# Fitting a nanobody to a nonpolar patch and its polar rim

How can a binder cover exposed leucine, proline and phenylalanine side chains without stranding the charges and backbone groups beside them? Burying nonpolar surface is generally favorable, but a polar group that loses its water needs a new partner. This site on cysteine-rich DPF motif domain-containing protein 1, from Neognathae, poses that problem across its strands and loops.

Target sequence: MDSSKEPEPTGEFKCQLCGLTAPYTYYGQKPPNTHSIVILEDSYVMKDPFTPDKEKFLILGSLCSLCRRAVCVGAECSLFYTKRFCLPCVNENLQAFPLEIQEDMDKRKPQSKCLTRKKKDSRT

Starting nanobody: QVQLQESGGGLVQAGGSLRLSCAASGSLFGYLGGGWYRQAPGKEREFVAAIFHFGGTSYRDSVKGRFTISRDNAKNTVYLQMNSLKPEDTAVYYCAAMLMTLHTRTDYWGQGTQVTVSS

Backbone model:
Amino acid sequence: MDSSKEPEPTGEFKCQLCGLTAPYTYYGQKPPNTHSIVILEDSYVMKDPFTPDKEKFLILGSLCSLCRRAVCVGAECSLFYTKRFCLPCVNENLQAFPLEIQEDMDKRKPQSKCLTRKKKDSRT
Amino acid sequence: QVQLQESGGGLVQAGGSLRLSCAASGSLFGYLGGGWYRQAPGKEREFVAAIFHFGGTSYRDSVKGRFTISRDNAKNTVYLQMNSLKPEDTAVYYCAAMLMTLHTRTDYWGQGTQVTVSS
């Protein structure tokens, strides 16, 4: 057993929505070498590669609580409501989320420059 | 291949402000993040600030609270707002973009822009 060396990446995180790829050094709620920090959910974590401060870390993402896709914390890919959910799963289960989230998801549609009172595909 | 071009440097009095821009001519897709480094004459290049793909930021302690990094993804541009400038901030500022995989790290650099803070 050799524990005297600098930590190496454990594996590669890849967001299954936006394609962000980064090495992670920890998966869980209690990253090592942090000052009693507990993350709200099991998360993929890496060291901040820009700063010389070896104790700074970044939360990359986690698994969607519904579909288990790996998704980054970016607002275009997932949101946190008690747990992490990928945006596709939020949209597919929208009525299970608070009204504020439902309204926010309606605003995010890229082509919703207004289908003038339509809420869905116009084919019926 | 990403090419980076800085702008916005210049001469400013102590206490003043400048905003640096770093425009990327290629896609930043897949990059972990972008940031700013600086180098004063006779000194080693040092980290200033970074902004990550997912929006998180990191700062050198000596600029925290005075500098703010941000980005505009539609323009492929990263910004550094520098307030309350001090003579010690005088340096050439370099933009960097970072691509990391499990096995490699590739950093792309701009040509640099001079920032001079006079008293």

Every structure and change in binding described here is computed, and none is measured. Numbering runs sequentially along each chain rather than by an antibody scheme. Target residues are marked as such, and all others belong to the nanobody, whose binding loops are CDR1, CDR2 and CDR3. The starting design is the current lead until a variant scores above it.

## Phe54 to Asn

Phe54 in CDR2 rests against target Leu20, Leu58, Leu60 and Val73. What follows when an amide replaces the ring?

Prediction: The variant scores far below the current lead, and its position on the target is uncertain. Small, polar Asn probably leaves the leucine cluster exposed, with no neighbor able to cover it.

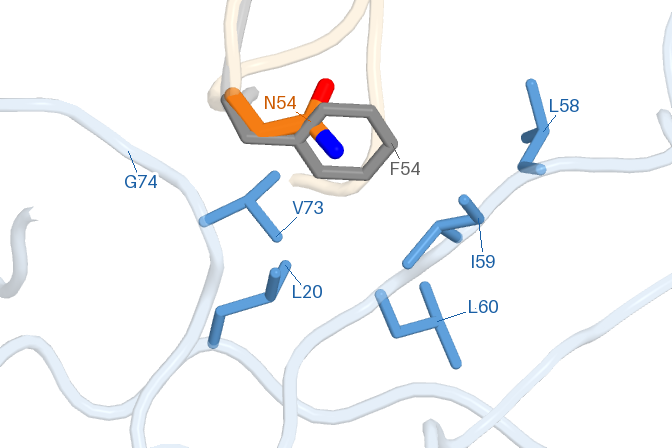
Phe54 to Asn, with the old side chain gray, the new one orange, and target residues including Leu20, Leu58 and Leu60 blue. Here and below, any dashes link polar atoms that lie close in one sampled model; the text follows the consensus of the predictions, so the two can differ.

## Gly34 to Phe and Gly35 to Trp

Both CDR1 glycines only graze target Phe50. How do two aromatic side chains fare here?

Prediction: The calculation strongly disfavors the pair and gives no reliable complex. The rings may crowd target Phe50 or disturb the nanobody's own fold.

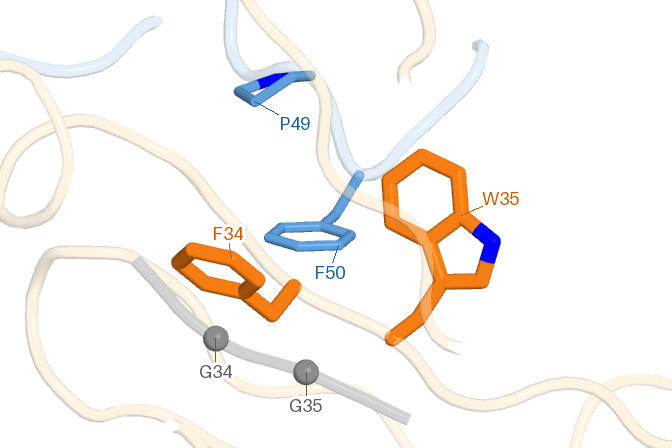
Gly34 to Phe and Gly35 to Trp beside target Pro49 and Phe50.

## Ala50 to Arg, Phe52 to Gly and Phe54 to Trp

In CDR2, Ala50 touches target Phe50, Phe52 meets target Asp48, Phe50 and Leu58, and Phe54 covers the leucine cluster. What does redistributing their bulk do?

Prediction: This variant comes out far behind, without a dependable placement. A charge in a nonpolar contact, a missing ring or an oversized one could each be responsible.

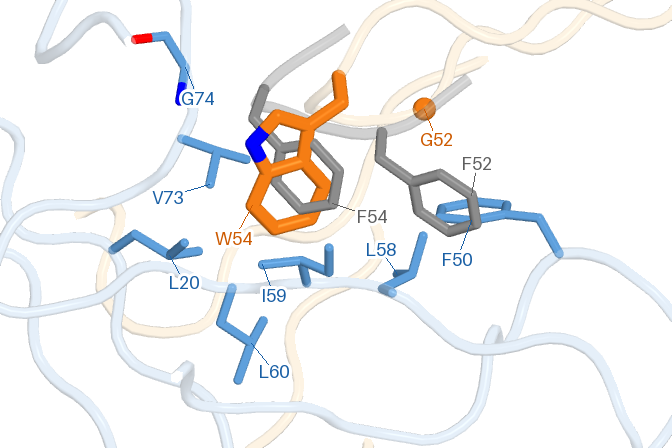
Phe52 to Gly and Phe54 to Trp near target Phe50, Leu58 and Leu60.

## His53 to Phe, Phe54 to Ser and Leu99 to Lys

His53 in CDR2 touches only target Leu20, while Phe54 spans the cluster. Leu99 in CDR3 has no steady target contact. What happens when the phenyl ring moves back one position and CDR3 gains a charge?

Prediction: The variant is favored by the calculation and becomes the current lead, carrying all three replacements forward. Phe53 reaches target Leu20, Leu58, Leu60, Cys72 and Val73, while Ser54 only brushes target Val73 and Gly74. Lys99 makes no lasting contact. Elsewhere, Leu32 gains target Leu20, and Ser58 loses a hydrogen bond to target Asp48. Phe53 plausibly takes over the nonpolar role of Phe54, though the three contributions cannot be separated.

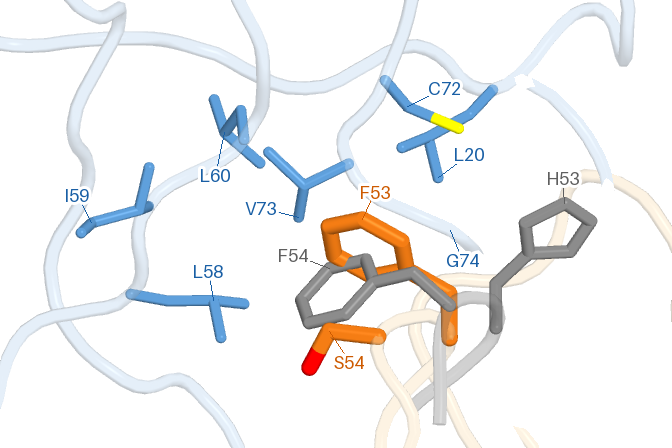
His53 to Phe and Phe54 to Ser with target Leu20, Leu58, Leu60, Cys72 and Val73.

## Phe29 to Ser

In the current lead, Phe29 of CDR1 lies against target Cys18, Glu76 and Cys77. How does a small hydroxyl side chain compare?

Prediction: Ser scores far below Phe, and no trustworthy binding arrangement emerges. Because this replacement stands alone, it suggests that the ring's packing near the target cysteines is an important support.

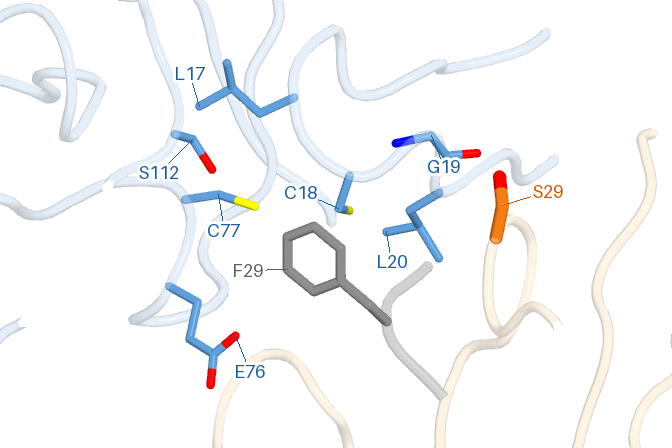
Phe29 to Ser near target Cys18, Glu76 and Cys77.

## Gly30 to Phe

Gly30 in CDR1 lightly contacts the target stretch from Cys18 to Thr21. What comes of adding a ring?

Prediction: The variant falls far behind, with its docking unresolved. There may be too little room, or the loop may need a backbone shape that glycine adopts most easily.

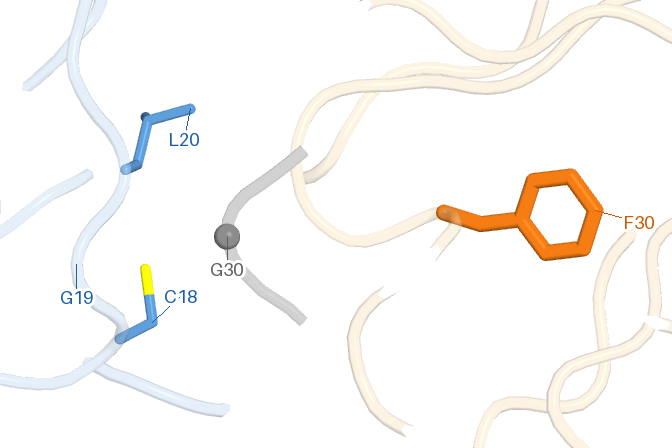
Gly30 to Phe beside target Cys18, Gly19 and Leu20.

## Phe29 to Ser and Met98 to Leu

Phe29 meets target Cys18, Glu76 and Cys77, and Met98 in CDR3 lies on target Pro49 and Phe50. How does Ser29 fare alongside a branched residue at 98?

Prediction: The combination is heavily disfavored and cannot be placed reliably. Ser29 alone already causes a large drop, so this says little about Leu98.

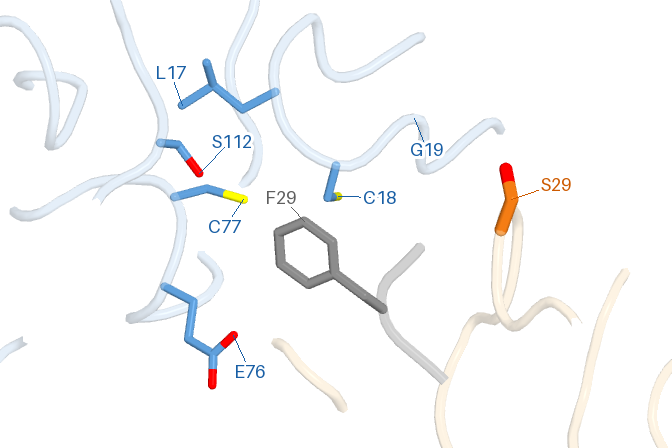
Phe29 to Ser with target Leu17, Cys18, Glu76 and Cys77.

## Ser54 to Tyr, Met100 to Leu and Arg105 to Glu

Ser54 skims target Val73 and Gly74. In CDR3, Met100 contacts target Pro23, Met46 and Pro49, and its backbone hydrogen-bonds to target Thr21. Arg105 hydrogen-bonds to the backbone of target Pro49. What do a new ring, a branch and a reversed charge do together?

Prediction: They score far below the current lead, leaving the complex ill defined. Glu cannot donate Arg's hydrogen bond to a backbone carbonyl, which is one possible cause, but either other replacement may contribute.

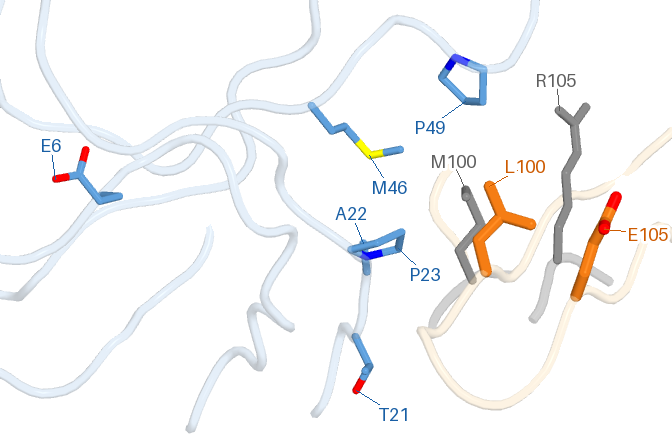
Met100 to Leu and Arg105 to Glu near target Pro23, Met46 and Pro49.

## Phe53 to Leu and Arg105 to Lys

Phe53 covers the leucine cluster, and Arg105 bonds to the backbone of target Pro49. What if each keeps its chemical class but changes shape?

Prediction: The calculation strongly disfavors the variant and settles on no clear orientation. Leu may span too little of the cluster, or Lys may lack Arg's reach and hydrogen-bond geometry.

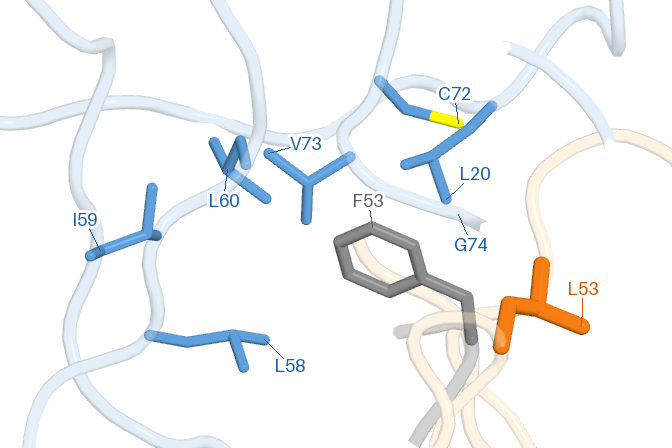
Phe53 to Leu among target Leu20, Leu58, Leu60 and Val73.

## Ser58 to Asp, Met98 to Phe and Arg105 to Trp

Ser58 in CDR2 now hydrogen-bonds to target Lys56. Met98 touches target Pro49 and Phe50, and Arg105 bonds to that loop's backbone. How do an acid and two rings fare?

Prediction: The variant comes out far behind, with no credible placement. Asp could in principle pair with the lysine, but two rigid rings may fit the target loop less well than flexible chains do.

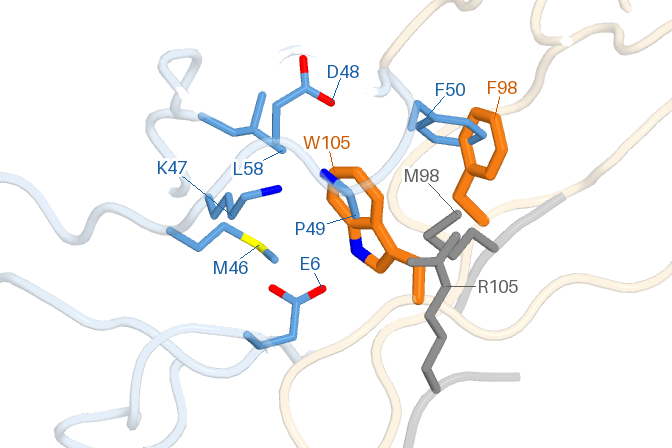
Met98 to Phe and Arg105 to Trp around target Asp48, Pro49 and Phe50.

## Leu32 to Trp and Phe53 to Ile

Leu32 in CDR1 touches target Leu20 and Met46, and Phe53 sits on the leucine cluster. What results from enlarging one and shrinking the other?

Prediction: This pair scores far lower, and its contacts are uncertain. Trp may be too large, or branched Ile may be a poor substitute for a flat ring.

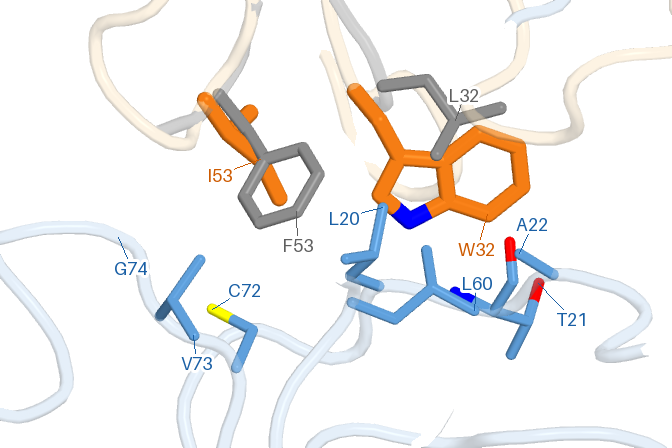
Leu32 to Trp and Phe53 to Ile near target Leu20, Ala22, Leu60 and Val73.

## Leu32 to Phe and Thr101 to Ser

Leu32 contacts target Leu20 and Met46, while Thr101 in CDR3 grazes target Glu12, Thr21 and Pro23. What is the effect of adding a ring and removing a methyl group?

Prediction: The variant comes out ahead, and both replacements enter the current lead. Phe32 meets target Ala22, Met46, Pro49 and Leu58, while Ser101 keeps the same light contacts. Broader packing at 32 is visible, but that does not establish it as the cause, since Ser101 could subtly alter CDR3.

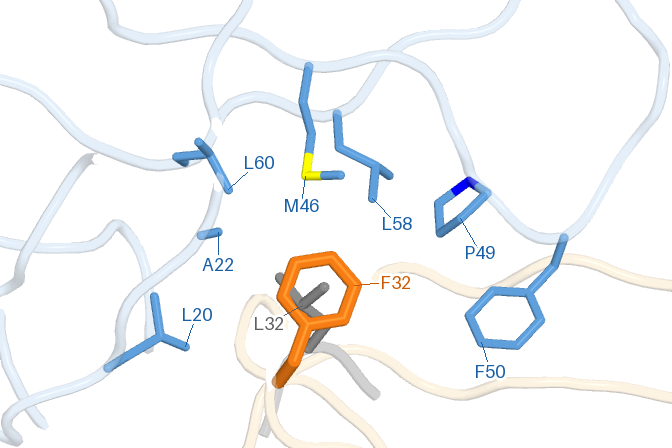
Leu32 to Phe with target Ala22, Met46, Pro49 and Leu58.

## Phe29 to Leu and Phe53 to Leu

Phe29 touches target Cys18, Glu76 and Cys77, and Phe53 touches target Leu20, Leu60, Cys72 and Val73. How do aliphatic side chains compare with these rings?

Prediction: The leucines are disfavored by a wide margin and yield no convincing complex. Nonpolar character alone seems insufficient at one or both positions.

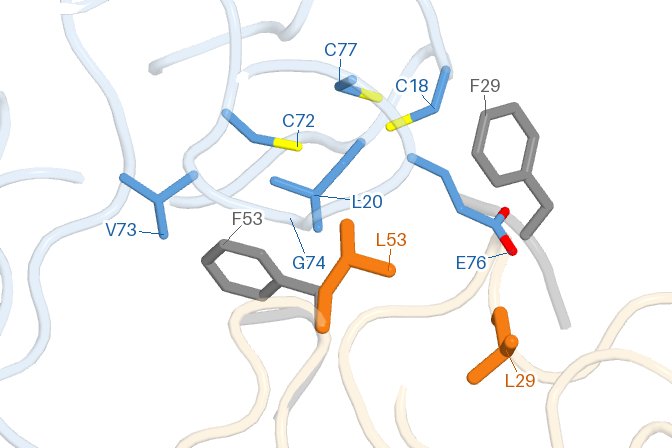
Phe29 to Leu and Phe53 to Leu near target Cys18, Leu20, Cys72 and Val73.

## Phe52 to Tyr

Phe52 lies against target Asp48, Phe50 and Leu58. What difference does one hydroxyl make?

Prediction: The variant scores above the current lead and takes its place. Tyr52 keeps the packing and adds a hydrogen bond to target Asp48, probably helping by giving that carboxylate a partner. In the framework, Tyr37 gains a hydrogen bond to the backbone of target Phe50, and Phe47 gains contact with target Thr51 and Pro52. Meanwhile, Phe29 leaves target Glu76 and Cys77, and Asn73 loses its hydrogen bond to target Glu76.

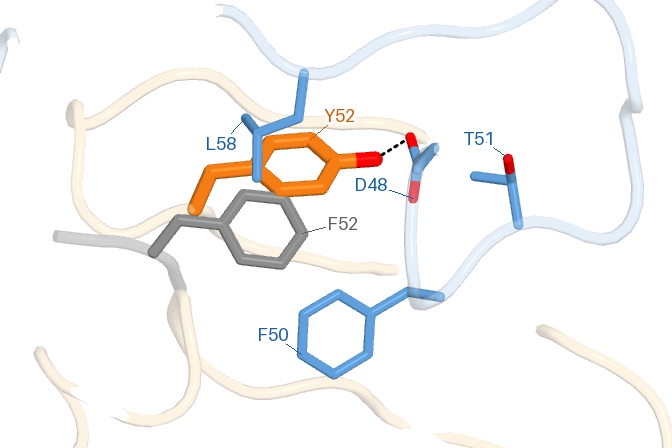
Phe52 to Tyr beside target Asp48, Phe50 and Leu58.

## Phe32 to Leu

Phe32 now rests on target Leu20, Ala22 and Met46. What happens when Leu returns while Ser101 stays?

Prediction: The two designs score about level, so the current lead keeps Phe32. Leu32 contacts target Met46 and Pro49. Either side chain apparently serves here, which cautions against crediting the earlier gain to the ring alone.

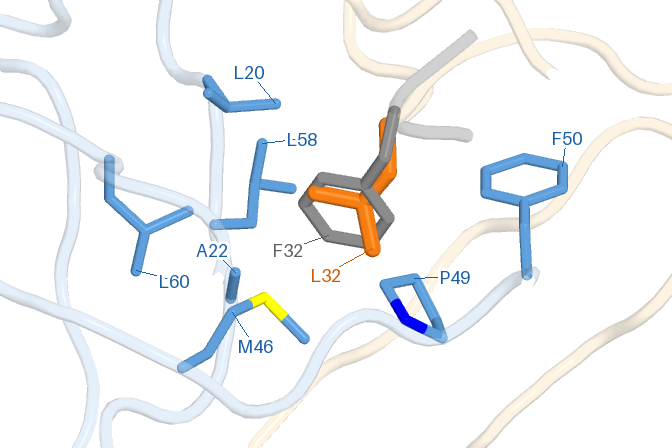
Phe32 to Leu with target Leu20, Ala22, Met46 and Pro49.

## What this target wants from a binder

The best design overall carries Leu32 to Phe, Phe52 to Tyr, His53 to Phe, Phe54 to Ser, Leu99 to Lys and Thr101 to Ser. It scores far above the start, with a confidently predicted interface.

Final nanobody: QVQLQESGGGLVQAGGSLRLSCAASGSLFGYFGGGWYRQAPGKEREFVAAIYFSGGTSYRDSVKGRFTISRDNAKNTVYLQMNSLKPEDTAVYYCAAMKMSLHTRTDYWGQGTQVTVSS

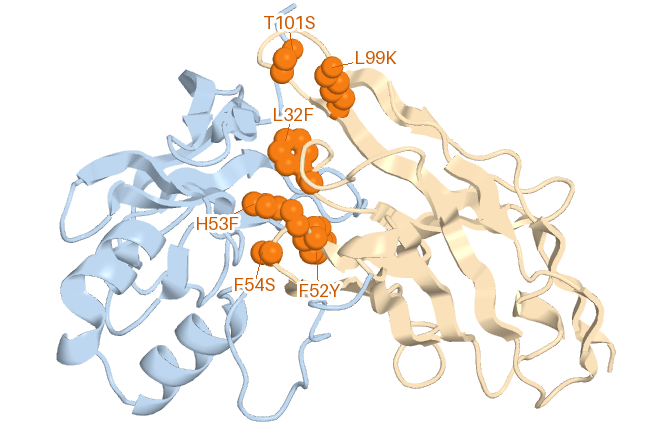
The whole final complex, with the target pale blue, the nanobody pale orange and side chains that differ from the start as orange spheres.

The predictions favor a CDR2 phenyl ring over target Leu20, Leu58, Leu60 and Val73, supplied here by Phe53, and another ring, Phe29, beside target Cys18. Around target Phe50 they place Tyr37, Phe47, Ala50, Tyr52 and Met98, with Tyr preferred at 52, where it also hydrogen-bonds to target Asp48. Position 32 accepts Leu or Phe against target Met46.

CDR3 completes the modelled interface with nonpolar Met100 on target Pro23, Met46 and Pro49, Leu102 on target Pro9, Gly11 and Glu12, and Arg105 bonded to the backbone of target Pro49. None of these three is varied alone.

The calculations argue against uncovering the leucine cluster, putting Ser at 29, or adding rings at Gly30 or the Gly34 and Gly35 pair. They also disfavor every variant that makes Phe53 aliphatic or replaces Met98 or Arg105, although those replacements always come with others.